Client: A phenylalanine on a strand of my target, an endonuclease from unclassified Verrucomicrobiota, meets both chains of my antibody Fv. What makes a better binder here?

Target: MFHVYVLRSSKNGRRYIGSCQNIADRVRQHNNGVSKATRPGIPWSFIHTETFSTRAEAVRKEQYFKTGRGRDELNRLYW

Starting Fv: VH: EVQLVESGAEVKKPGASVKVSCKASGYTFTDHRITWVRQAPGQGLEWMGWISPFSGNTNYAQRLQGRVTMTTDTSTSTAYMELRSLRSDDTAVYYCARYRFLLDGTIIHWLDPWGQGTLVTVSS VL: DIQMTQSPSSLSASVGDRVTITCRASQSVYNFVNWYQQKPGKAPKLLISAASRLESGVPSRFSGSGSGTDFTLTISSLQPDDFATYYCQQMLLEPWTFGQGTKLEIK

Predicted starting complex, target first:
Amino acid sequence: MFHVYVLRSSKNGRRYIGSCQNIADRVRQHNNGVSKATRPGIPWSFIHTETFSTRAEAVRKEQYFKTGRGRDELNRLYW
Amino acid sequence: EVQLVESGAEVKKPGASVKVSCKASGYTFTDHRITWVRQAPGQGLEWMGWISPFSGNTNYAQRLQGRVTMTTDTSTSTAYMELRSLRSDDTAVYYCARYRFLLDGTIIHWLDPWGQGTLVTVSS
Amino acid sequence: DIQMTQSPSSLSASVGDRVTITCRASQSVYNFVNWYQQKPGKAPKLLISAASRLESGVPSRFSGSGSGTDFTLTISSLQPDDFATYYCQQMLLEPWTFGQGTKLEIK
């Protein structure tokens, strides 16, 4: 299973969109500073997750959320 | 009052299809996903998937992929769940439920309210 | 899929008893656990969200606790109205799986 996730920074209100196969530790990894992209916004929390059977589906959805339409959808739901 | 009112009970033969409706009232229909959950007689609850009335996006449980279609009609504030190629083990009460959330640092989310349930019986 | 295992499957208790129902997740679900009550012939009703957040209108004798993999629903003083089946649910990852249920019978 492949997961798309959206995080929100409590520090600066920014969002981060990623995908992975093992989501159980993903937010903790970001909050431990493993990724340079998310360090400035620590701490992060889950806002949204979706689960897909294929990597291609998850990557496609991750890219969708990075489009203008996908951002508008997230803004309407959560922001 | 927020309410979800489902269509009446159905009896079907194996191989047929069923389409259950769920009419929402008391809130802005497009602001909340509708989730479908079923319960076989004497059994627990099984998540089937959800639909966003805002975007039309869906996500279905893997074991139902290819047999289920969820749709909405925003002009009537109604969600639909269609299950095709029915088998006897599809006999269940089918619930719709509103997806709800809060943000308190992290998401807090739940299903509330639920429709009254629609019994679908599949028998030869 | 994340499996949610409830214990016990059923129990009988007397009015006034303290009742504890547990739910174990097959992997960490943080605090993304809800508890529902279901009476015969009725839809489930939300009691608790985020492991411990009591829903408005739910009696204060209900409480929830836990995080990670181990979760508990407690009824501090059982009332006749509490006869029902109780379900935990995780909402970290789809499919949003439910426990198999705990049937509570009042002696």

Consultant: That is target F46. All structures and binding effects here are computed, not measured, and may be mistaken. Numbering is sequential along each chain, and binder residues are marked VH or VL. Each variant is built on, and compared with, the template: the best design so far.

Client: What does VL L92F do?

Consultant: The leucine lies against target F46, and its backbone hydrogen-bonds to T49. The mutation is predicted to destabilize the complex greatly. No reliable pose emerges; perhaps the ring is too bulky here.

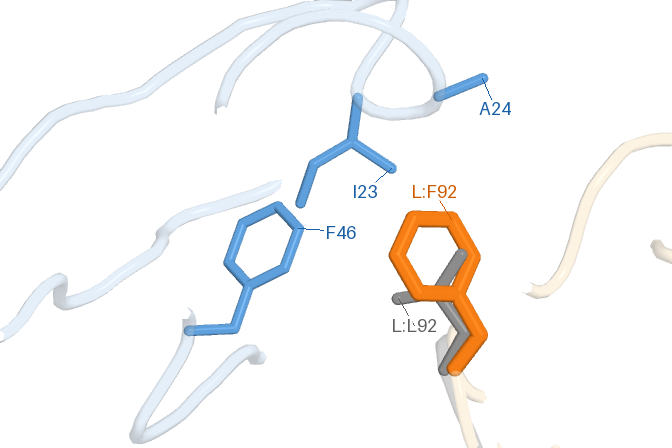
VL L92F overlaid on the template's pose, with the old side chain gray, the new one orange, and target I23, A24 and F46 blue. Only one of the repeated predictions is pictured each time, with dashes for its possible hydrogen bonds; some don't hold up in repeat predictions, and the text doesn't count them.

Client: And VH F101L/L103G?

Consultant: In CDR-H3, the phenylalanine touches target L77 and Y78, and the leucine I47 and Y78. Predicted binding is sharply reduced, and the Fv has no dependable placement. Lost hydrophobic surface is a plausible cause, though this variant cannot separate the two mutations.

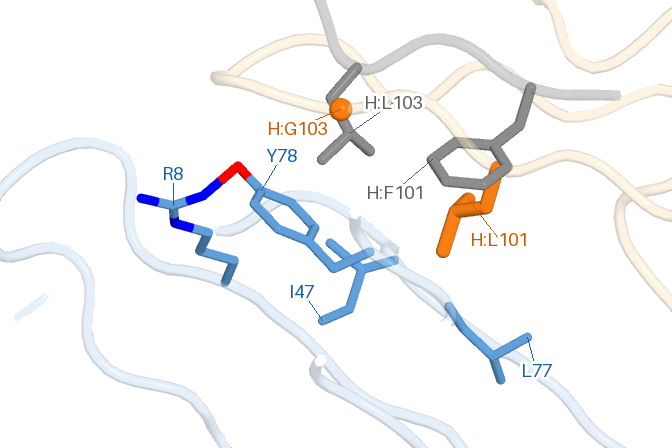
VH F101L/L103G with target R8, I47, L77 and Y78.

Client: What about VH D31P/Y99R?

Consultant: The aspartate forms a salt bridge with target R76, while the tyrosine grazes Y78. The pair is predicted to be harmful. Its pose is uncertain, but proline cannot keep that bridge, which may contribute.

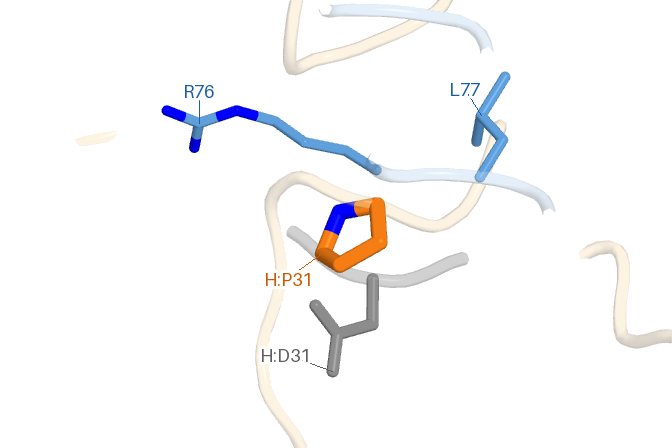
VH D31P with target R76 and L77.

Client: How does VH F54E fare?

Consultant: This CDR-H2 ring rests against target R76. Predicted binding is greatly reduced, with no trustworthy pose. Although glutamate can pair with arginine, the spot seems to prefer a flat, nonpolar face.

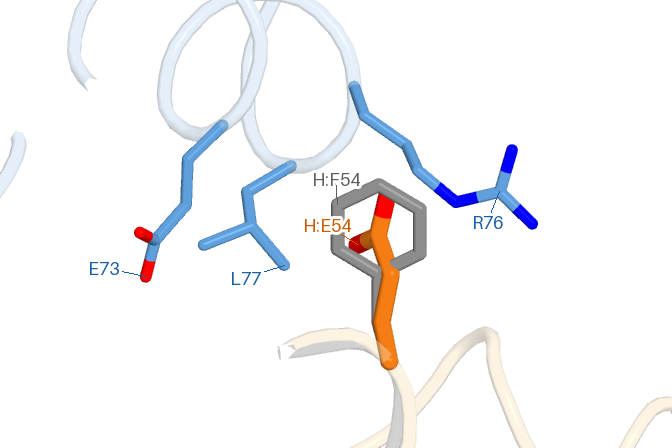
VH F54E overlaid on the template's pose, with target E73, R76 and L77.

Client: And VL Y30R?

Consultant: The CDR-L1 tyrosine covers target A24, V27 and F46 and hydrogen-bonds to the A24 backbone. Arginine is predicted to be very harmful. No clear pose results; a charged group probably suits this hydrophobic patch poorly.

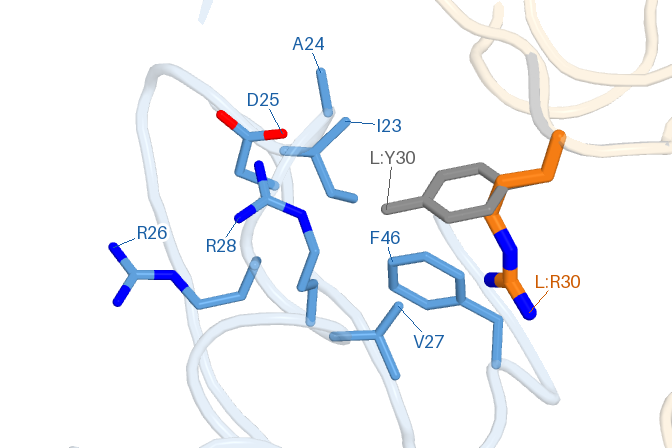
VL Y30R overlaid on the template's pose, with target A24, V27 and F46.

Client: What happens with VH S52L/VL Y30F?

Consultant: The serine has no consistent target partner, and the tyrosine has the contacts just described. Together the mutations are predicted to stabilize the complex, so this becomes the template. VH L52 reaches target E73 and L77, while VL F30 keeps A24 and F46 without the hydrogen bond. The hydroxyl looks dispensable, but neither mutation can take sole credit.

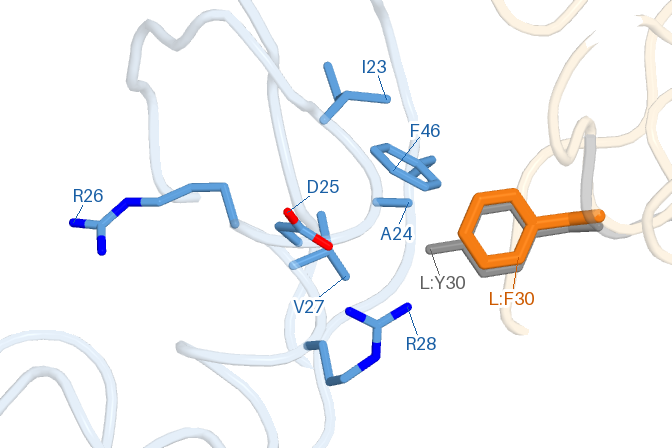
VL Y30F with target A24, V27 and F46.

Client: What about VL E94D?

Consultant: This CDR-L3 glutamate makes backbone-mediated hydrogen bonds with target T51. Predicted binding is improved, and the mutation is kept. Aspartate retains those bonds, adds another to T51 and nestles against E50 and T51. The shorter side chain probably fits the strand more closely. Elsewhere, the salt bridge from VH D31 to target R76 is lost.

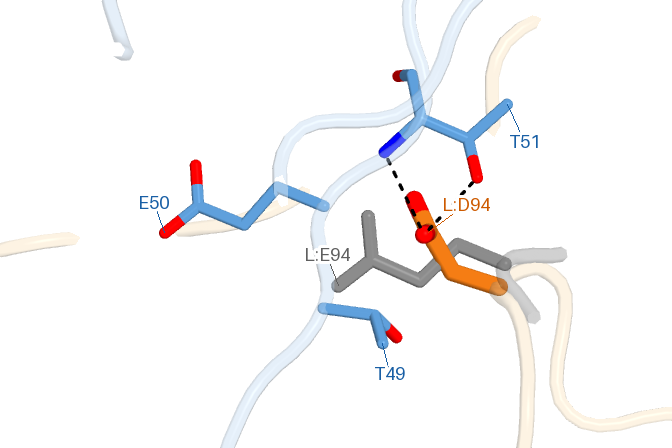
VL E94D with target T49, E50 and T51.

Client: And VL L93V?

Consultant: The leucine spans target H3, I23 and T49. Valine is predicted to destabilize the complex. It keeps H3 and I23 but loses T49, apparently lacking the reach.

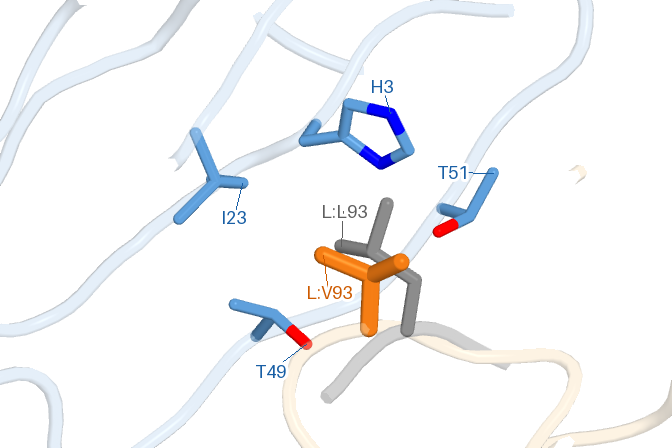
VL L93V with target H3, I23, T49 and T51.

Client: How about VH N59Y/VL L92I?

Consultant: The asparagine only brushes target E50; the leucine contacts I23 and F46, with its backbone bonded to T49. The combination is predicted to be very harmful. Isoleucine preserves those contacts, and tyrosine meets E50 and T51, bonding to the T51 backbone. These contacts do not explain the loss.

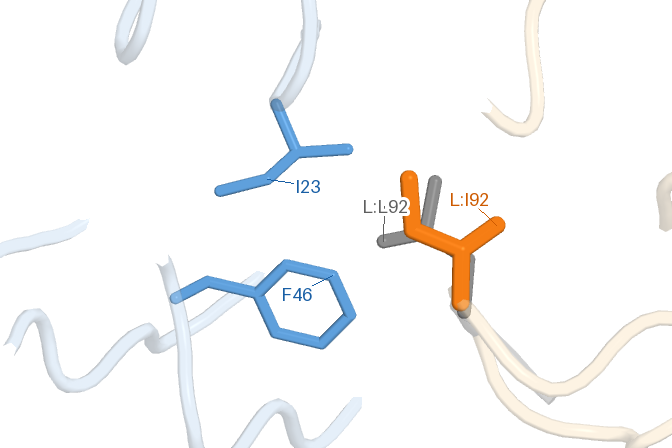
VL L92I with target I23 and F46.

Client: And VH N59Y alone?

Consultant: Again the asparagine starts in marginal contact with target E50. Predicted binding is strongly reduced, so this mutation could account for the previous result, leaving VL L92I unresolved. The tyrosine touches and bonds to target T51, but VH contacts with R76, L77 and W79 disappear as others form. Its bulk may shift VH unfavorably.

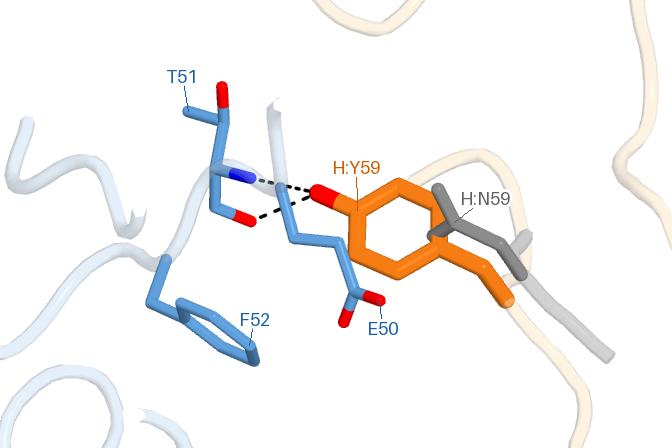
VH N59Y with target E50, T51 and F52.

Client: What does VL F32W/D94E do?

Consultant: The phenylalanine leans on target F46, and the aspartate holds E50 and T51. This variant is predicted to destabilize the complex. Tryptophan still meets F46, whereas glutamate keeps just a bond to the T51 backbone. That fits the earlier preference for aspartate, though the larger ring may also matter.

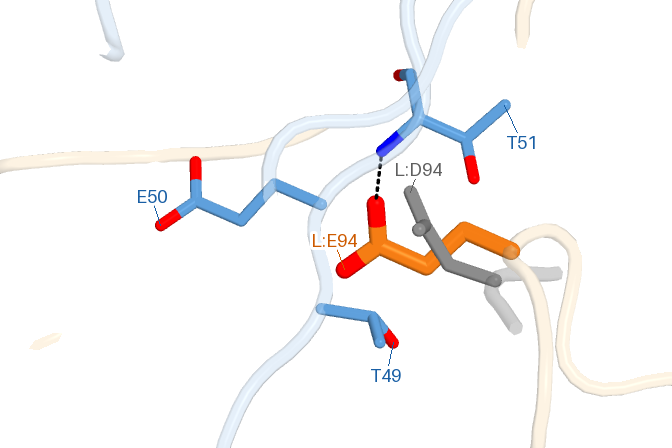
VL D94E with target T49, E50 and T51.

Client: And VH W110Q?

Consultant: This CDR-H3 tryptophan makes no lasting contact with the target. The mutation is predicted to be helpful and joins the template. Glutamine makes none either, but contacts shift elsewhere, including the return of the VH D31 salt bridge to target R76. The effect may be indirect, through loop shape.

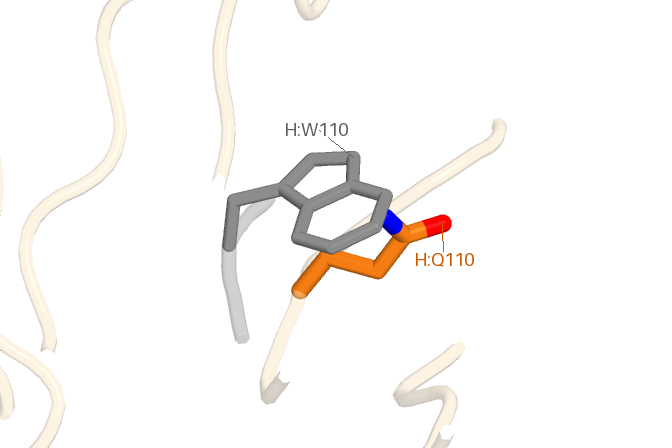
VH W110Q, with no target residue near enough to draw.

Client: What about VH N59D/H109F?

Consultant: The asparagine skims target E50, and the histidine sits against I47. Predicted binding is much reduced, and no pose is convincing. Aspartate might repel E50, or phenylalanine might lack a polarity needed near I47; the two effects cannot be disentangled.

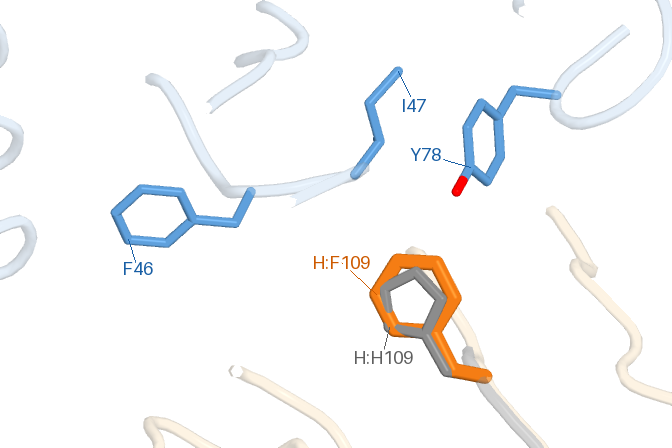
VH H109F overlaid on the template's pose, with target F46, I47 and Y78.

Client: How does VH L52K/I107L fare?

Consultant: The leucine contacts target E73 and L77, and the isoleucine S45 and I47. The pair is predicted to destabilize the complex severely. Without a reliable pose, both a charge beside L77 and altered branching against the strand remain possible causes.

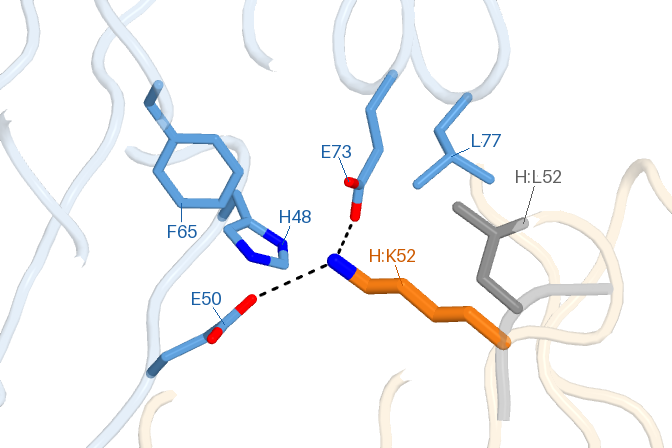
VH L52K with target H48, E50, E73 and L77.

Client: And VH L52S/F101L?

Consultant: The leucine again touches target E73 and L77, while the phenylalanine now meets I47, Y78 and W79. Predicted binding is improved, making this the template. The restored serine hardly reaches E73, VH L101 fits against target I47, L77 and Y78, and VH R33 and VH W50 pick up target H48. Smaller side chains may let VH settle differently, though neither mutation is isolated. This also points to VH L103G as the earlier problem, albeit in another background.

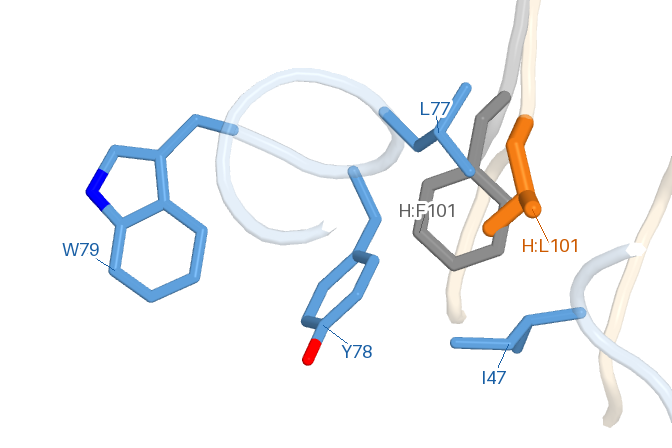
VH F101L with target I47, L77, Y78 and W79.

Client: Which design is best overall?

Consultant: That one, with predicted binding greatly improved over the start. It carries VH F101L/W110Q and VL Y30F/E94D, with VH position 52 back to serine.

Final Fv: VH: EVQLVESGAEVKKPGASVKVSCKASGYTFTDHRITWVRQAPGQGLEWMGWISPFSGNTNYAQRLQGRVTMTTDTSTSTAYMELRSLRSDDTAVYYCARYRLLLDGTIIHQLDPWGQGTLVTVSS VL: DIQMTQSPSSLSASVGDRVTITCRASQSVFNFVNWYQQKPGKAPKLLISAASRLESGVPSRFSGSGSGTDFTLTISSLQPDDFATYYCQQMLLDPWTFGQGTKLEIK

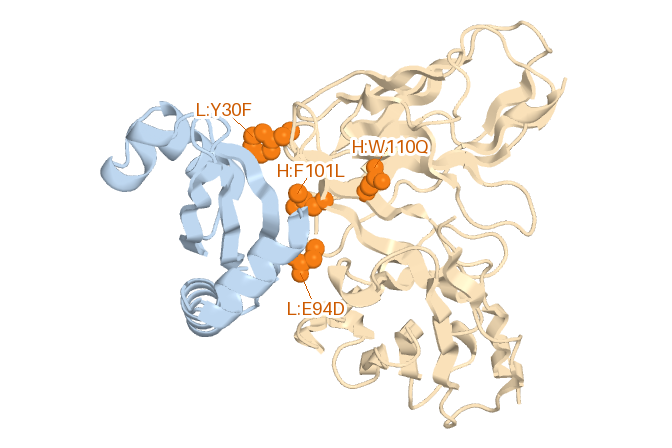
The final complex, with the target pale blue, the binder pale orange and side chains that differ from the start as orange spheres.

Client: So what does this target want?

Consultant: The predictions favor hydrophobic cover over two patches. Around target F46 and I23, that means aromatic rings at VL 30 and 32 and leucines at VL 92 and 93. Across target I47, L77 and Y78, it means aliphatic side chains at VH 101, 103 and 107. Alongside these, they favor a short acid at VL 94 for target T51, a ring at VH 54 and probably an acid at VH 31 for target R76, and glutamine over tryptophan at VH 110.

They argue against arginine at VL 30, glutamate at VH 54, bulky rings at VL 92 or VH 59, a shorter side chain at VL 93 and, less certainly, glycine at VH 103.